Mutational analysis of a nanobody designed against an AHSA1-like protein

The target was a protein from Mucoromycota containing an Activator of Hsp90 ATPase (AHSA1)-like N-terminal domain; the sequence used may represent only one domain.

Target sequence: MSNWKNPNNWVNKNCFTWAKKYFSEELEGLEAQKDGHEVSINKIEDLSGDCDLNMRKGKIITIYDMALKLGFQGTLADGTEVIGSITIPEVAHDSEIDDYVFNISITDDSSAKQAIKPLIRKQLQPLICEKLDKFAGVMVETHGSDVYIEQGKLNNPPADQATNASA

Starting nanobody (VHH) sequence: QVQLVESGGGLVQAGGSLRLSCAASGSFDVILIMGWYRQAPGKQRELVAAITSSGIINYADSVKGRFTISRDNAKNTVYLQMNSLKPGDTAVYYCNLVVLYEREFYSYWGQGTQVTVSS

Backbone model:
Amino acid sequence: MSNWKNPNNWVNKNCFTWAKKYFSEELEGLEAQKDGHEVSINKIEDLSGDCDLNMRKGKIITIYDMALKLGFQGTLADGTEVIGSITIPEVAHDSEIDDYVFNISITDDSSAKQAIKPLIRKQLQPLICEKLDKFAGVMVETHGSDVYIEQGKLNNPPADQATNASA
Amino acid sequence: QVQLVESGGGLVQAGGSLRLSCAASGSFDVILIMGWYRQAPGKQRELVAAITSSGIINYADSVKGRFTISRDNAKNTVYLQMNSLKPGDTAVYYCNLVVLYEREFYSYWGQGTQVTVSS
């Protein structure tokens, strides 16, 4: 009966806290080096926005639009230390791998420190883009069985349609 | 677009064992999650066990140590080995798959197989 009644037309799970942890685990420690220069992402400075997983009629829908700010540190071939941030203003469910915008900001900037930017753009950004492009699949793999069906919103019993029970 | 064929249910005495299987066919690029859920009369459907394409496994606390989930990716089949069965394990068991197909994510359910554990 009754209140198992149905595939519900949609279910929603907030995944933002998981996304913060995931980005920290996957992006912190990414590094690149070339021509004696080196750089790494040492922290997630900020993540803001929305990140949700939704179910409708057997379709699992990723719904997110976030802004991500990464801290980096690097050392140029001559020993100069460079510290700064990489801001990605939009990480969204409809972003494609070539859509991400990277804004590089250098702390206490100087002409000598500018050499870090080609390293970031050519060697580090592709690594970040790969992680961002896989985010939706990993979110579904991690949470797809957890999508919650609230009791009072269920319709009639299932057909062979997709409804995900909470785990 | 995806068909699930479940087998292995039935009637068994408490303390006994059963092995469920669920074979998938149809249109999908990747099966991200394969899982087993169960529903006893008058209760909500609950997760029993799930296994991801990356090999991560989750069990309900009530079945840990007694049930084992595994998958055979070449056959697109998920198995649930159920040992030390108890009357409280009596339920309809449903196979669930979460797949990626043509950049979309879909969840499919089997029709269910009855498991009855007599005391």
């Amino acid at each position: 009966m009754s209140n198992w009644k149905n595939p519900n037309n949609w279910v929603n799970k907030n995944c933002f806290t998981w996304a913060k942890k995931y980005f920290s685990e996957e992006l912190e420690g990414l590094e690149a080096q070339k021509d004696g220069h080196e750089v790494s992402i040492n922290k997630i400075e900020d993540l803001s926005g929305d990140c949700d997983l939704n179910m409708r009629k057997g379709k699992i829908i990723t719904i997110y639009d976030m802004a991500l700010k990464l801290g980096f540190q690097g050392t140029l071939a001559d020993g100069t230390e460079v510290i700064g941030s990489i801001t990605i203003p939009e990480v969204a469910h409809d972003s494609e791998i070539d859509d991400y915008v990277f804004n590089i900001s250098i702390t206490d900037d100087s002409s000598a420190k500018q050499a870090i930017k080609p390293l970031i753009r050519k060697q580090l950004q592709p690594l970040i883009c790969e992680k961002l492009d896989k985010f939706a699949g990993v979110m579904v793999e991690t949470h797809g069985s957890d999508v919650y069906i609230e009791q009072g919103k269920l319709n009639n019993p299932p057909a062979d349609q997709a409804t995900n029970a909470s785990a | 677009q995806v068909q699930l064929v479940e087998s292995g249910g039935g009637l068994v005495q408490a303390g006994g064992s059963l092995r469920l299987s669920c074979a998938a066919s149809g249109s999908f690029d990747v099966i991200l999650i394969m899982g087993w859920y169960r529903q006893a009369p008058g209760k909500q459907r609950e997760l029993v066990a799930a296994i991801t394409s990356s090999g991560i496994i989750n069990y309900a606390d009530s079945v840990k140590g007694r049930f084992t989930i595994s998958r055979d990716n070449a056959k697109n089949t998920v198995y649930l080995q159920m040992n030390s069965l108890k009357p409280g394990d009596t339920a309809v068991y449903y196979c669930n798959l979460v797949v990626l197909y043509e950049r979309e994510f879909y969840s499919y359910w089997g029709q269910g197989t009855q498991v009855t554990v007599s005391s």

Residues were numbered sequentially along each chain, without an antibody numbering scheme. The site on the target comprised a strand region around G58 to T62 and a neighbouring helical surface bearing V140, E141 and G144. The starting binder laid CDR3 along the strand and directed CDR1 and CDR2 towards the helix. All structures and changes in binding came from computational assessment of predicted interfaces, and none was measured. Every mutation was made in the binder, and each variant was compared with the template, the best design up to that point.

1. R103I/F105W/Y106S altered CDR3. R103 had formed a salt bridge with target E96, and Y106 had rested on target K59. F105 had paired its backbone with target I60 and packed against I60, T62, A136, G137 and V140. The predicted call was much worse, and the template was kept. No reliable pose emerged. Lost charge, an oversized indole or lost aromatic packing could each have contributed.

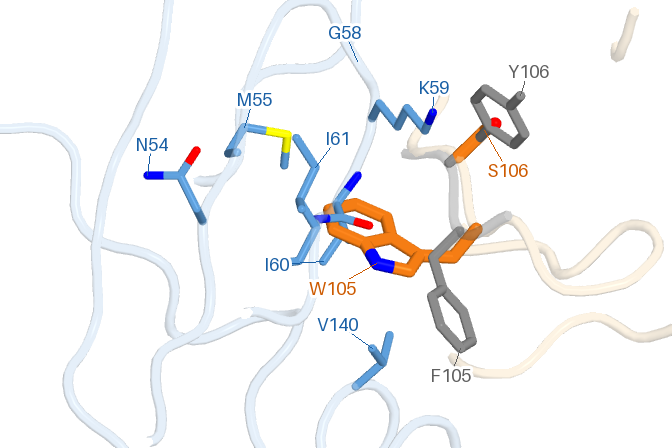
F105W and Y106S laid onto the template's pose near target K59, I60 and V140, with old side chains gray, new ones orange and target residues blue. Each close-up shows one of several predicted models, with close polar atoms joined by dashes; the discussion ignores those that don't recur across predictions.

2. I33V/L100G/S107L spanned CDR1 and CDR3. I33 had touched target E141 and G144, L100 had no stable contact, and S107 had packed on target I60 while hydrogen bonding to G58, backbone to backbone. One would expect this variant to bind more weakly than the template, and it was set aside. L107 added target Y148, but V33 lost G144, the pose moved, and binder S54 lost its side-chain hydrogen bond to E141. These losses, or extra flexibility from glycine, may have outweighed the gain.

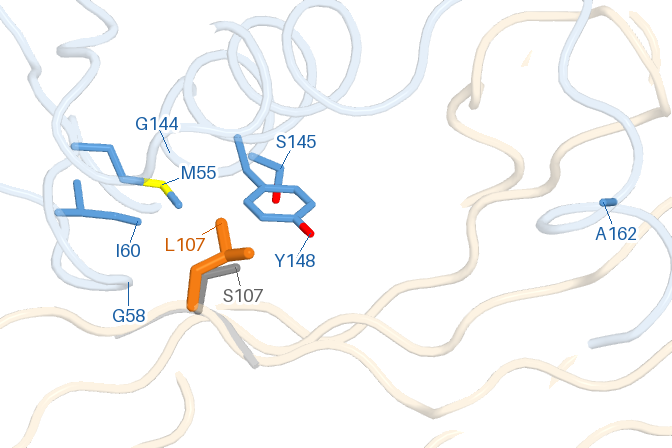
S107L with target G58, I60 and Y148.

3. Y106F removed the hydroxyl from the CDR3 ring lying against target K59. Against the template, the variant tied on predicted affinity and was not adopted. F106 still packed on K59, while binder S107 exchanged target I60 for Y148. The hydroxyl therefore appeared dispensable.

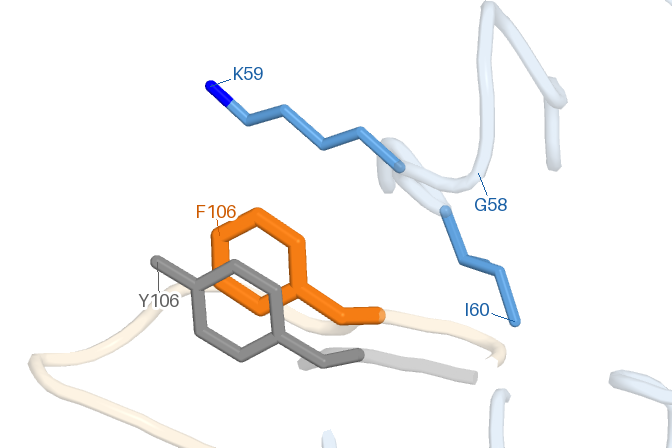
Y106F beside target G58, K59 and I60.

4. Y108F made the same change at the end of CDR3, where tyrosine had only grazed target A162. The computed call was no real difference, so the template stood. F108 packed on A162, and binder framework residues Q44 and R45 picked up target K153 and P157, respectively. These peripheral contacts apparently added little.

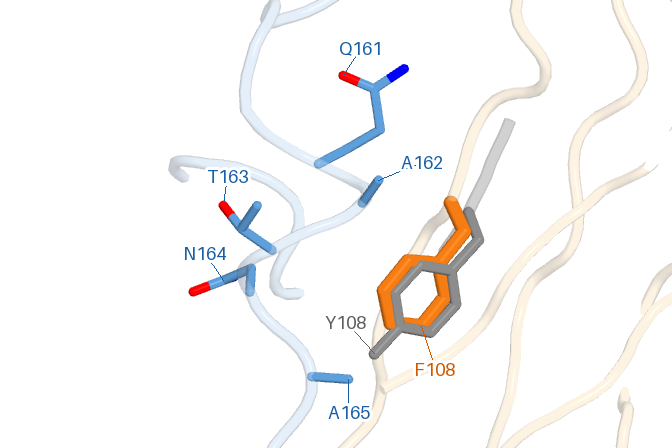
Y108F beside target Q161, A162 and T163.

5. R103P replaced the CDR3 arginine that had paired with target E96. One would expect this variant to bind far more weakly than the template, and it was discarded. It could not be placed on the target with confidence. Proline removes the positive charge, lacks an amide hydrogen and restricts the backbone, so either the missing salt bridge or a distorted loop could have been responsible.

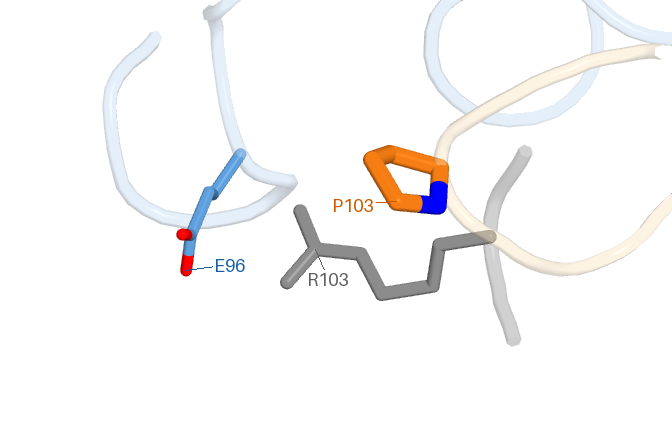
R103P laid onto the template's pose, with target E96.

6. S53R put a positive charge in CDR2, where serine had hydrogen bonded to target E141 through both backbone and side chain. In modelled affinity the variant tied with the template, which was retained. R53 kept the backbone bond and formed a salt bridge with E141, but the pose moved and binder S107 left target I60. The ion pair seemingly offered no net advantage over serine's short hydrogen bond.

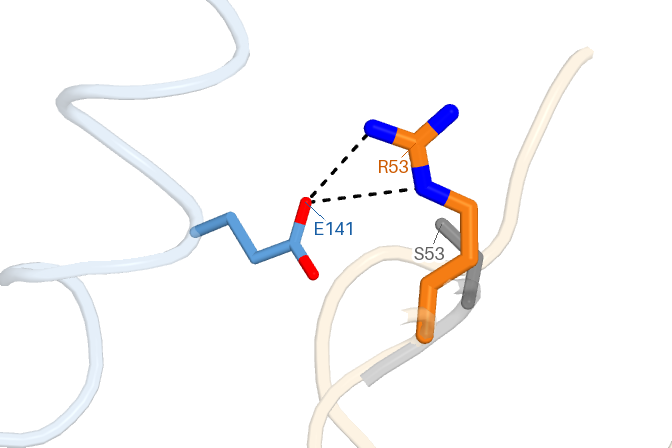
S53R with target E141.

7. I33K/S107A replaced the CDR1 isoleucine on target E141 and G144, and the CDR3 serine on target G58 and I60. The predicted call was essentially no difference, leaving the template unchanged. K33 traded packing for a hydrogen bond to the E141 backbone, and A107 preserved serine's contacts. In the shifted pose, binder N96 hydrogen bonded to target S145 and binder V98 lost target I60. Polar gains may have balanced the lost packing.

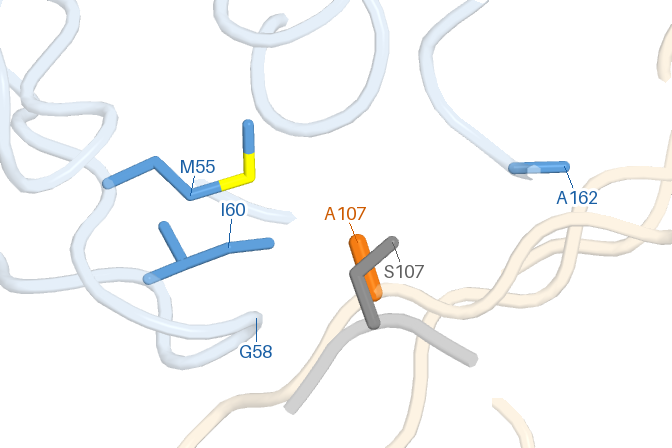
S107A with target M55, G58 and I60.

8. I33G/N96D removed the CDR1 side chain covering target E141 and G144 and placed an acid at the base of CDR3, where N96 had no lasting contact. One would expect this variant to bind much less tightly than the template, and it was dropped. No dependable pose was obtained. Glycine may have left a cavity, or aspartate may have been unfavourable near the acidic helix.

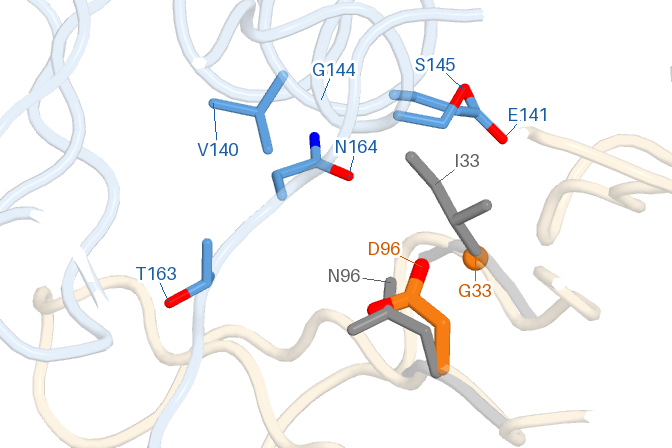
I33G and N96D laid onto the template's pose near target E141, G144 and S145.

9. S53R/E104T/F105R changed CDR2 and CDR3. S53 had bonded to target E141, E104 had formed a salt bridge with target K59, and F105 had sat between the target's strand and helix. Against the template, the variant lost heavily on predicted affinity and was rejected. Its placement was unreliable. Since S53R alone had been tolerated, suspicion fell on the lost K59 pairing, the charge introduced into a largely nonpolar pocket, or both.

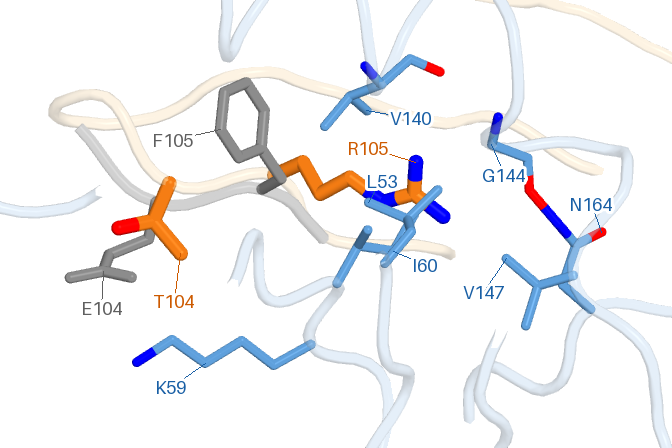
F105R and E104T laid onto the template's pose near target K59, I60 and V140.

10. I33L/F105D exchanged the CDR1 isoleucine on target E141 and G144 for its isomer, and the CDR3 ring between target I60 and V140 for an acid. The computed call was far worse, and the template remained. The model found no convincing pose. Burying a small carboxylate in place of phenylalanine seemed the likelier cause, although I33L was not tested alone.

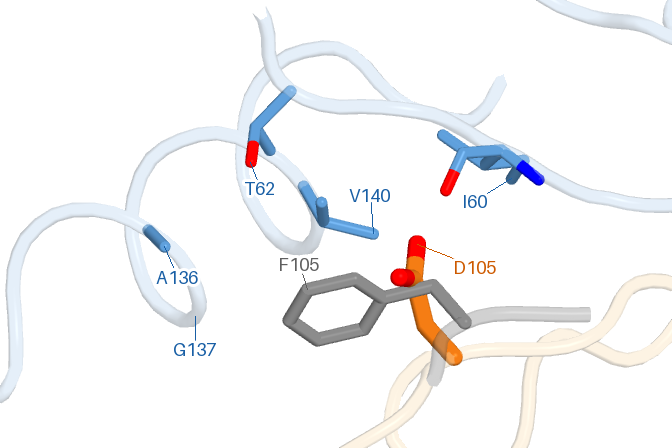
F105D laid onto the template's pose among target I60, T62, A136, G137 and V140.

11. S107M lengthened the CDR3 side chain that had touched target I60 beside the backbone bond to G58. One would expect this variant to bind more tightly, and it became the template. With a shift in pose, M107 kept both interactions and reached target M55. Its flexible, unbranched side chain probably covered nonpolar surface that serine, alanine and leucine had not reached.

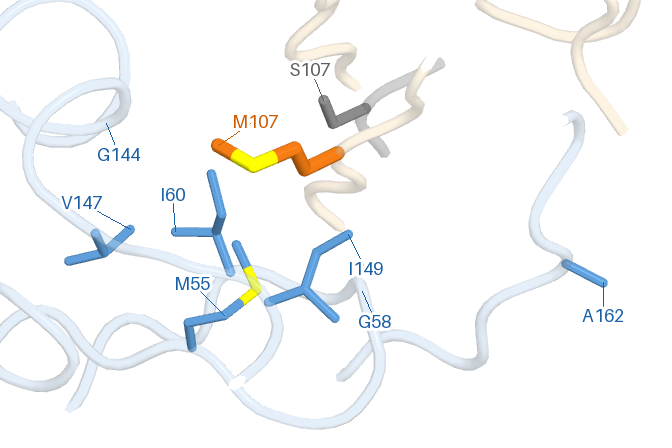
S107M with target M55, G58 and I60.

12. I33V/V98I shortened the CDR1 residue, which now touched only target E141, and enlarged the CDR3 residue on target I60. Against the S107M template, the variant won on predicted affinity and replaced it. V33 retained E141, and I98 extended to target G144 while keeping I60. The pose shifted, and binder S54 lost its side-chain bond to E141. Isoleucine plausibly filled space left open by the target's glycine, but neither mutation was tested separately.

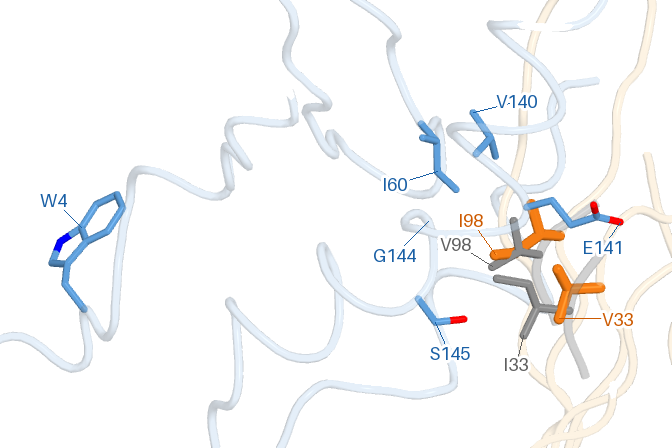
V98I and I33V with target I60, E141 and G144.

13. E102L/Y106F replaced a CDR3 glutamate lacking stable target contacts and the tyrosine on target K59. The modelled call was no appreciable difference, and the pair was not adopted. L102 also found no steady partner, and F106 stayed on K59, consistent with an essentially unchanged interface.

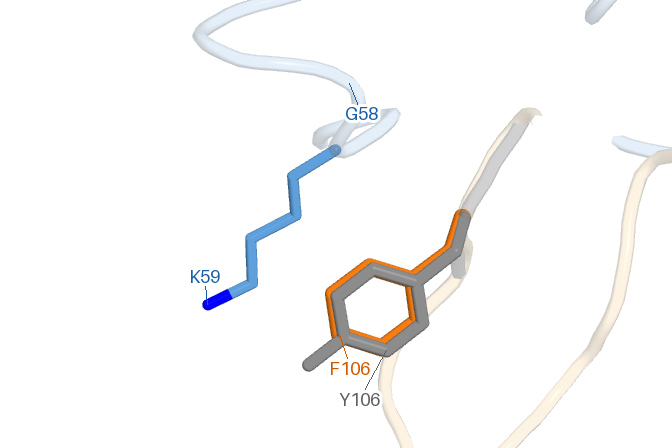
Y106F beside target G58 and K59, with the template laid onto the variant's pose.

14. L100S/E102L/Y106F combined that pair with a serine in place of CDR3 L100. Of the old residues, only Y106 had a steady contact, with target K59. One would expect this variant to bind more tightly than the template, and all its mutations were carried forward. F106 kept K59, while S100 and L102 made no stable contacts. Elsewhere, binder L32 gained target E141, and binder R103 formed a salt bridge with target D133. Comparison with variant 13 implicated L100S in this background, perhaps acting indirectly through loop conformation.

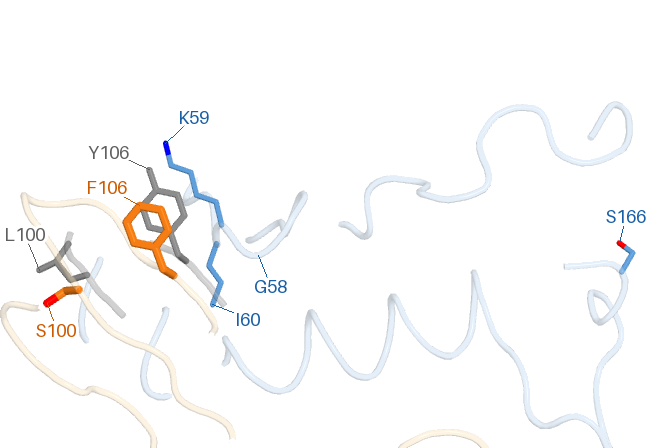
Y106F and L100S with target G58, K59, I60 and S166.

15. L32V/S53N/R103H touched every CDR. L32 had packed on target V140 and E141, S53 had bonded to E141, and R103 had paired with target D133. Against the template, the variant lost by a wide margin on predicted affinity and was not kept. V32 preserved its contacts, but N53 held only the backbone bond, and H103 had no steady partner. In the shifted pose, binder T52 gained a hydrogen bond to E141 and binder F105 lost target A136. Histidine, shorter and mostly uncharged, was probably a poor substitute for arginine, though the mutations were not separated.

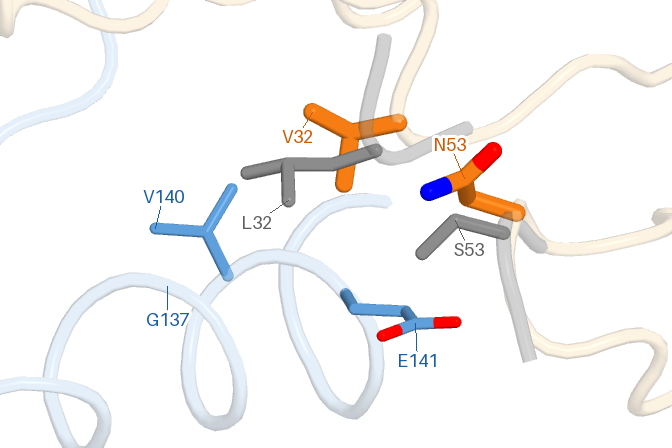
L32V and S53N with target G137, V140 and E141.

The best design overall was variant 14, carrying I33V/V98I/L100S/E102L/Y106F/S107M relative to the start. It was predicted to bind far better than the starting nanobody, and its interface was modelled with confidence.

Final sequence: QVQLVESGGGLVQAGGSLRLSCAASGSFDVILVMGWYRQAPGKQRELVAAITSSGIINYADSVKGRFTISRDNAKNTVYLQMNSLKPGDTAVYYCNLIVSYLREFFMYWGQGTQVTVSS

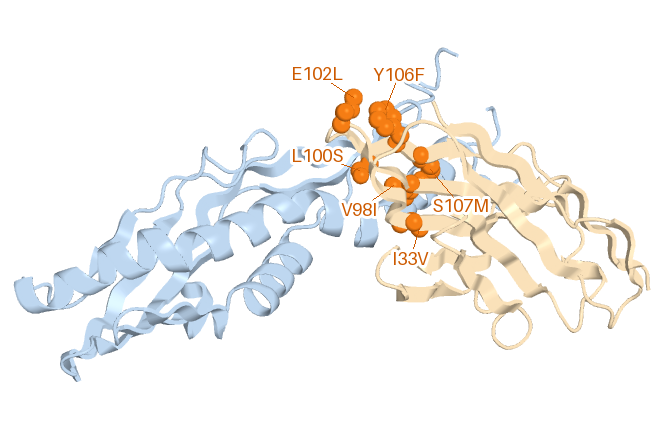
The final complex, with the target pale blue, the binder pale orange and side chains differing from the start as orange spheres.

The predictions favoured a CDR3 that paired its backbone with target G58 and I60 and filled the space between strand and helix with nonpolar side chains. These were phenylalanine at binder position 105 against target I60, T62, A136, G137 and V140, isoleucine at 98 against I60 and G144, and methionine at 107 against M55, I60 and Y148. Binder framework residues Y37 and W109 also packed on Y148. Around this core, the preferred design had R103 paired with target D133, and E104 with an aromatic ring at 106 on target K59. Target E141 received hydrogen bonds from binder S53 and S54 and packing from L32, V33 and T52. Serine was favoured over leucine at binder position 100, despite making no steady contact.

The predictions argued most against replacing R103 or F105: every variant doing so fared far worse, although only R103P was tested alone. The I33G/N96D combination was also disfavoured, while a salt bridge from position 53 and extra peripheral contacts brought no computed benefit.